# Nanobody design against RecX

This site on the regulatory protein RecX from Bacteroidia poses a problem of mixed chemistry. Its largely helical surface sets aromatic and aliphatic side chains beside lysine and arginine, so a binder has to cover greasy patches while accommodating positive charge. All structures here are models, and all outcomes are computed from them, not measured.

Target sequence: MNEARDRALRKAKNLCAKSEKCAKDIKEKLRQWEIPIEFYEEIIEALYAGKFLDDLRYAESYVHDKIYLSKWGKQKVAFSLRSKDIADVTIQQALQEIDSERYEKGLLELLQKKEKSVKAKSVYEKKAKLIRFGVSRGFSMSEIDKILNEIV

Starting nanobody: QVQLVESGGGLVQAGGSLRLSCAASGFLSNILEEHWYRQAPGKEREWVAAILVAGSDTHYADSVKGRFTISRDNAKNTVYLQMNSLKPEDTAVYYCNVERLGGFGDEYHYWGQGTQVTVSA

Predicted starting complex, target first:
Amino acid sequence: MNEARDRALRKAKNLCAKSEKCAKDIKEKLRQWEIPIEFYEEIIEALYAGKFLDDLRYAESYVHDKIYLSKWGKQKVAFSLRSKDIADVTIQQALQEIDSERYEKGLLELLQKKEKSVKAKSVYEKKAKLIRFGVSRGFSMSEIDKILNEIV
Amino acid sequence: QVQLVESGGGLVQAGGSLRLSCAASGFLSNILEEHWYRQAPGKEREWVAAILVAGSDTHYADSVKGRFTISRDNAKNTVYLQMNSLKPEDTAVYYCNVERLGGFGDEYHYWGQGTQVTVSA
């Protein structure tokens, strides 16, 4: 029993060393490893105490990956982090670190690429379709409107 | 929920003007489009005009181009339909419609109760 807990803690530390994790990621691994649920909180607390878990560090890594590489809007990133039980204050702190010019350029390129494939009979219809697309990627309507005047 | 209340309808002589209003209240985030529709007695509901809320782009049915103007006051969450050079064939119940997008782009549509416009010869 204690040996299985100690082995799980070591395995969890190794996972955290490979890449940033949130507590929810580790709890899922503990479930897969069939660790009794009564040990979960003490394992998670030990990982936080040892700095193997850090919610801000996790959120910063997640934000940079999703915003810069996956071209997600801030609203989609924030929603995804909330579903991982990351606190709103931590999410907003991580989002404030984004370079606004890179973010806006990424949105521009995304909408320009989409415009080439969208079928529309009018400028009105094209704009409506691009706005729907940008919202589906997690961008706000104000962010999309700012960029859309440069495309259409 | 979004609630829509139309006003400004009435009786007017041909060649006259009316201004319809549609006041929106409730959960108003992510409104994409606002529309006017109309339905004459015994006829199907027809589209009249649209406005993109995130900009000023507008679109009109051919039957009303040049006579009707759709506009929006963002501060009041109110859309207007200025109707000029009215004809008897413009007689109908006029309905406001709002399309709102959810956080993942899913579409929600809301309708007002309508306001009667009657244009006499």

Numbering is sequential along each chain, not by an antibody scheme. Mutations are always in the nanobody, and the residues they contact belong to RecX. Each candidate is compared with the parent sequence, the best design so far.

1. Predicted affinity for the L32A, D57G, T58S, E99H candidate goes down sharply. In the parent, Leu32 rests against RecX Ile131 and Arg132, Asp57 and Glu99 form salt bridges with Lys127 and Arg132 respectively, and Thr58 only grazes Tyr124. The candidate has no reliable pose, but shrinking the leucine and removing both acids plausibly costs packing and charge pairing together.

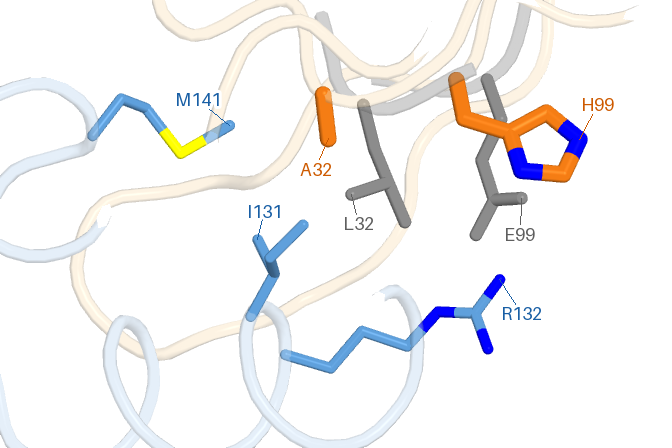
L32A and E99H near RecX Ile131, Arg132 and Met141, with old side chains gray, new ones orange and target residues blue. In every panel, a dashed line is a polar contact in that particular model; the text goes by what most predictions agree on, which may be fewer bonds.

2. N30Y, E33L, A50T and E99W together give a large predicted affinity loss. The parent's Asn30 touches RecX Met141, Ala50 and Glu33 meet Tyr124, and Glu33 and Glu99 both pair with Arg132. Lost charge pairing or added bulk could be responsible, but no dependable complex emerges to distinguish them.

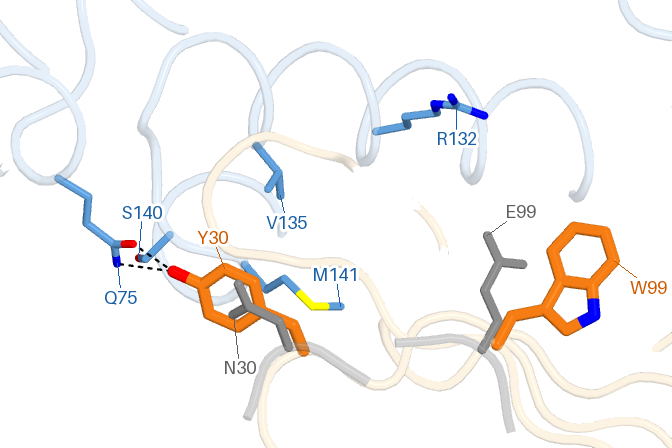
N30Y and E99W near RecX Gln75, Arg132, Val135 and Met141.

3. The computed outcome of A54L is a gain in binding. Ala54, in CDR2, touches RecX Ile131 and Asp145, and leucine keeps both contacts while reaching Met141. The longer side chain probably covers hydrophobic surface that alanine leaves open. A54L joins the parent sequence.

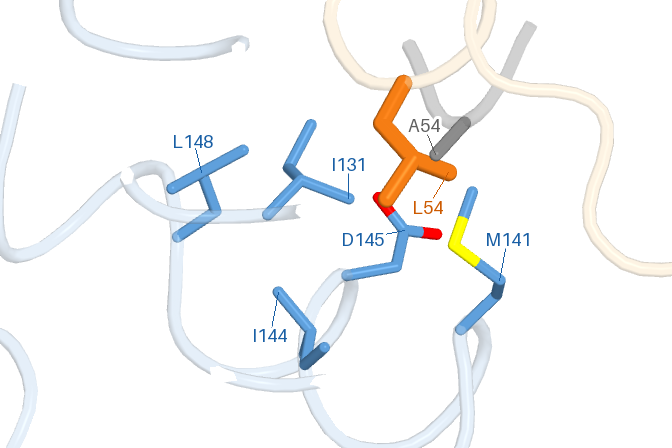
A54L near RecX Ile131, Met141, Ile144 and Asp145.

4. Consider N30I with L52Y. Relative to the parent, predicted affinity is greatly lowered. Asn30 touches RecX Met141, while Leu52 nestles among Tyr124, Lys127, Ala128 and Ile131. Tyrosine may be too large for that space, though the candidate's placement is uncertain and N30I could also contribute.

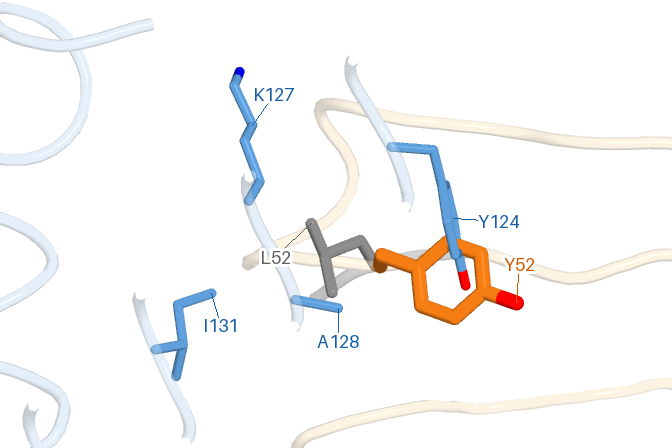
L52Y near RecX Tyr124, Lys127, Ala128 and Ile131, overlaid on the earlier pose.

5. The pair L32Q and F104R registers a steep drop in predicted affinity, with no trustworthy pose. The parent's Leu32 lies against RecX Ile131 and Arg132, and its Phe104 against Lys76 and Phe79. Both mutations put polar groups where hydrophobic ones sit, and the arginine might also be repelled by Lys76.

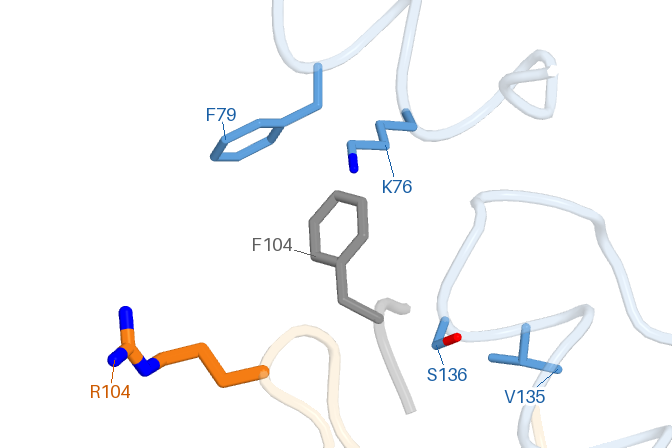
F104R near RecX Lys76 and Phe79, overlaid on the earlier pose.

6. With L101T and G103E, the nanobody is predicted to bind far less tightly. In the parent's CDR3, Leu101 leans on RecX Arg132 and Val135, and Gly103 brushes Gln75 and Val135. Threonine offers less hydrocarbon, and glutamate brings charge close to the valine. Either might hurt, but the modelled complex is too uncertain to say.

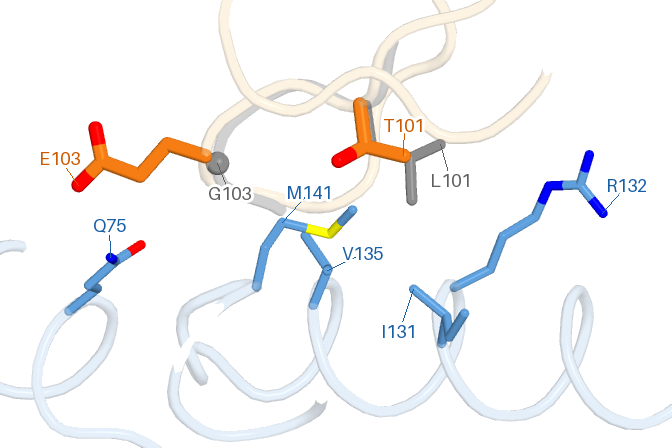
L101T and G103E near RecX Gln75, Arg132 and Val135.

7. Predicted affinity for the L32S, E33I candidate falls a long way, and its pose is unresolved. Serine is unlikely to match leucine's packing on RecX Ile131. Isoleucine cannot make Glu33's hydrogen bond to Tyr124 or its salt bridge to Arg132. Every replacement of Leu32 has fared badly, though always alongside other mutations.

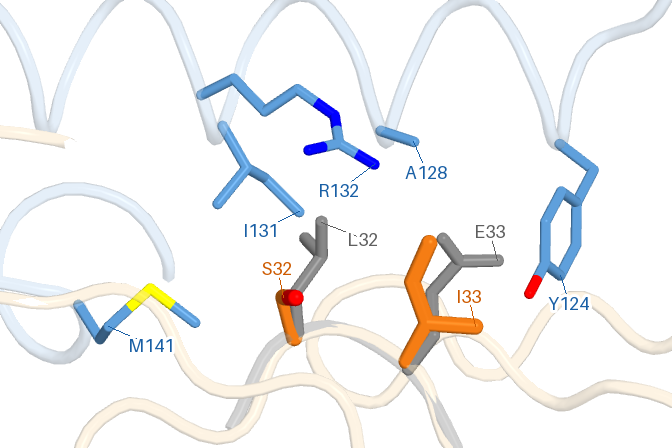
E33I and L32S near RecX Tyr124, Ile131 and Arg132, overlaid on the earlier pose.

8. L101K gives a large predicted affinity loss. Although no reliable pose results, this single mutation pins the effect on position 101. Leucine lies against RecX Val135 and Arg132, so lysine probably gives up hydrophobic packing while placing one positive charge beside another.

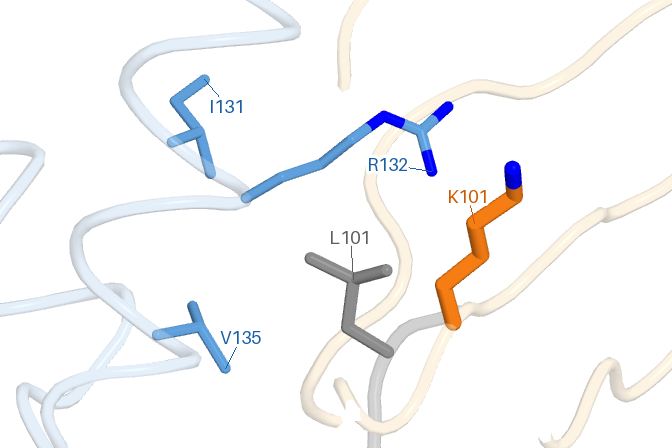
L101K near RecX Ile131, Arg132 and Val135, overlaid on the earlier pose.

9. The computed outcome of L101R with F104S is a severe loss of binding, with no settled pose. Arginine at 101 would face RecX Arg132, as lysine would in candidate 8. Serine at 104 also removes the ring that covers Lys76 and Phe79, though its separate cost is unknown.

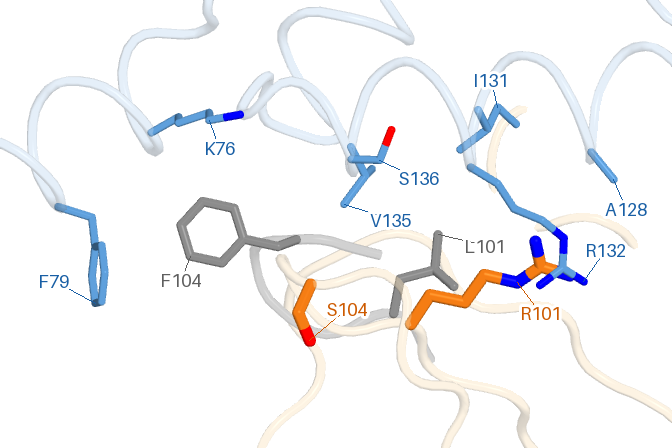
L101R and F104S near RecX Lys76, Phe79, Arg132 and Val135, overlaid on the earlier pose.

10. Consider E33D, L54V, L101R and F104V. Predicted affinity is much lower than the parent's, and the complex is poorly defined. Three mutations shrink side chains that reach RecX: Glu33 at Tyr124 and Arg132, Leu54 at Ile131, Met141 and Asp145, and Phe104 at Lys76 and Phe79. The positive charge at 101 might be enough to explain the loss.

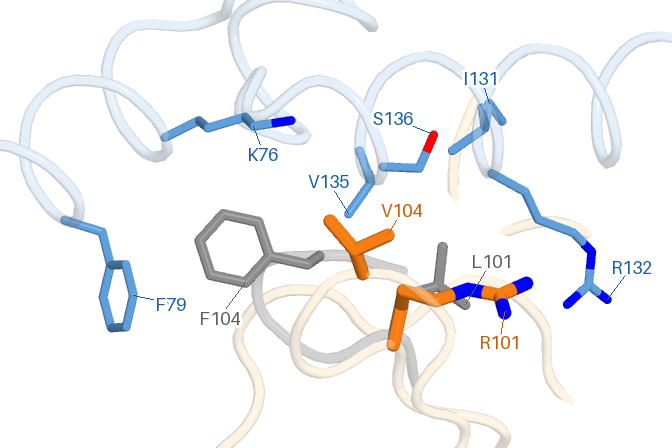
F104V and L101R near RecX Lys76, Phe79, Arg132 and Val135, overlaid on the earlier pose.

11. The pair E33K and G103M registers a rise in predicted affinity. Lys33 still rests on RecX Tyr124 but lacks glutamate's hydrogen bond and its salt bridge to Arg132, and the nanobody's Leu32 also loses touch with Arg132. Met103 reaches Phe79, where glycine only skims Gln75 and Val135. New hydrophobic contact may outweigh the losses, although neither mutation is tested alone. Both enter the parent sequence.

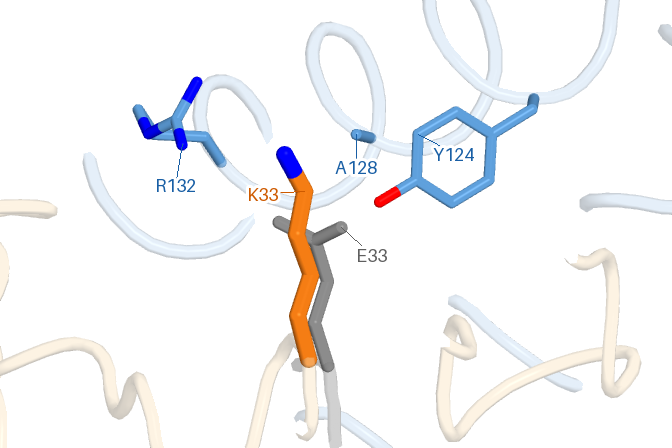
E33K near RecX Tyr124, Ala128 and Arg132.

12. With N30F and E107S, the nanobody is predicted to bind more tightly. Asn30 touches only RecX Met141, whereas Phe30 also spreads over Gln75, Val135 and Ser140. Ser107 replaces a salt bridge to Arg132 with a hydrogen bond. Elsewhere, Lys33 gains a hydrogen bond to Tyr124, while Leu52 slips off Ile131 and Phe104 off Phe79. The ring's wider coverage is a plausible cause, but the similar N30Y belongs to unsuccessful candidate 2, so its hydroxyl or its companion mutations may matter. Both mutations are kept.

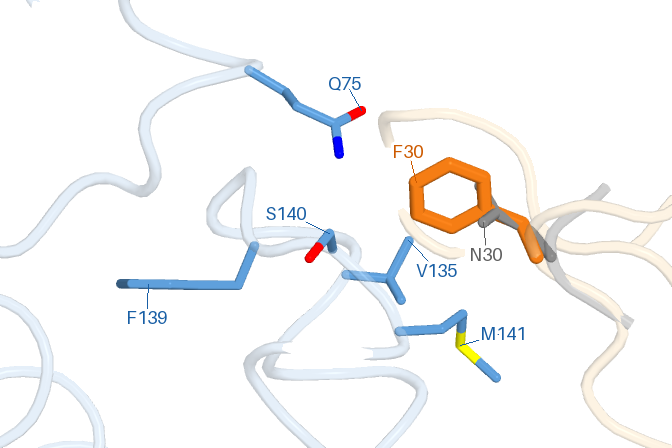
N30F near RecX Gln75, Val135, Ser140 and Met141.

13. Predicted affinity for the S29D, L101I, G102N, D106E candidate goes up. Ile101 keeps leucine's contacts with RecX Arg132 and Val135. Asp29 newly grazes Met141, Asn102 skims Val135 as glycine does, and Glu106 loses aspartate's faint contact with Arg132. These small differences do not explain the gain. The loop may settle differently, since Met103 adds contacts with Gln75, Lys76 and Ser136 while the Gly105 backbone loses a hydrogen bond to Arg132. All four mutations are carried forward.

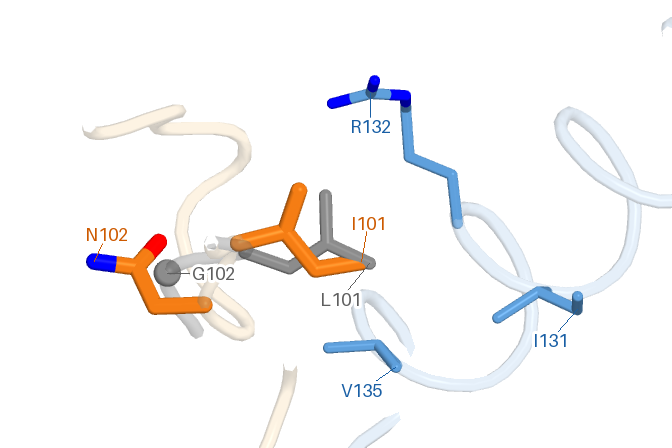
L101I and G102N near RecX Ile131, Arg132 and Val135.

14. K33R and D57R together give a large predicted affinity loss. Arg33 hydrogen-bonds to RecX Tyr124 but brings its charge close to Arg132. Arg57 lies against Val123 and Tyr124, with like charge near Lys127 in place of aspartate's salt bridge. Met103 loses Gln75 and Ser136, and Phe104 loses the Phe79 contact it has regained in the parent. Repulsion probably outweighs the new contacts, which include Leu32 on Ala128 and a restored Gly105 hydrogen bond to Arg132.

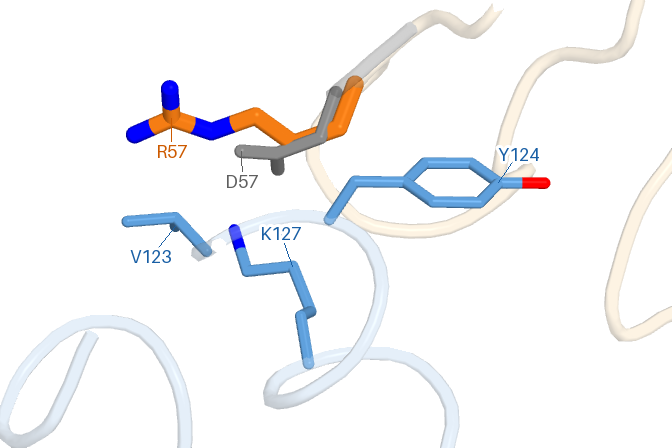
D57R near RecX Val123, Tyr124 and Lys127.

15. The computed outcome of D57A, N102F, F104I and S107R is a major loss of binding. Alanine cannot pair with RecX Lys127, isoleucine removes the ring next to Phe79, and arginine replaces a serine hydrogen-bonded to Arg132. Phe102 adds bulk where asparagine only brushes Val135. Without a credible pose, the loss cannot be assigned to any one of them.

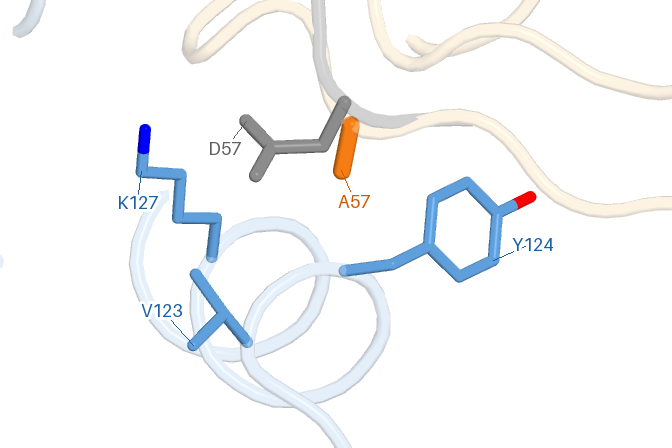
D57A near RecX Val123, Tyr124 and Lys127, overlaid on the earlier pose.

The best design is candidate 13, which carries S29D, N30F, E33K, A54L, L101I, G102N, G103M, D106E and E107S. Its predicted binding is far better than the starting nanobody's, and its interface is modelled with confidence.

Final nanobody: QVQLVESGGGLVQAGGSLRLSCAASGFLDFILKEHWYRQAPGKEREWVAAILVLGSDTHYADSVKGRFTISRDNAKNTVYLQMNSLKPEDTAVYYCNVERINMFGESYHYWGQGTQVTVSA

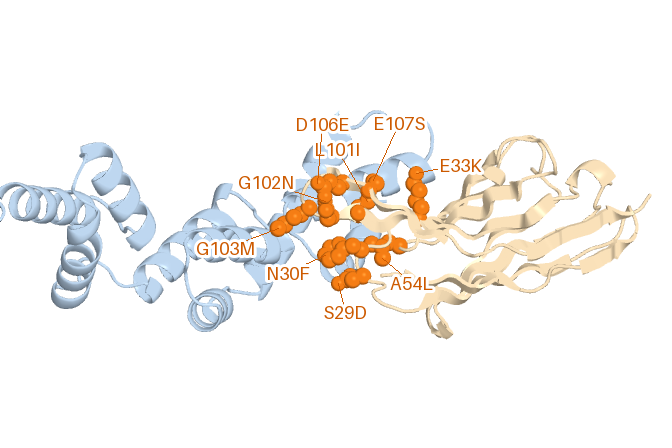
The final complex, with RecX pale blue, the nanobody pale orange and side chains that differ from the start as orange spheres.

The predictions favor broad hydrophobic coverage of RecX. Single mutations give the firmest evidence: leucine is preferred to alanine at nanobody position 54, by target Ile131 and Met141, and to lysine at 101, by Val135 and Arg132, where isoleucine also fits. Combined mutations support Phe30 across Val135 and Met141, Met103 and Phe104 at Phe79, and keeping Leu32 on Ile131 and Leu52 against Tyr124 and Ala128.

The models also favor retaining Asp57 opposite target Lys127 and Glu99 opposite Arg132, although neither is changed alone. The acids at 33 and 107 appear dispensable, with lysine and serine accepted there. The changes to avoid, on these predictions, are positive charge at 101, arginine aimed at the target's basic residues, and smaller or polar replacements for the leucines and phenylalanines that carry the interface.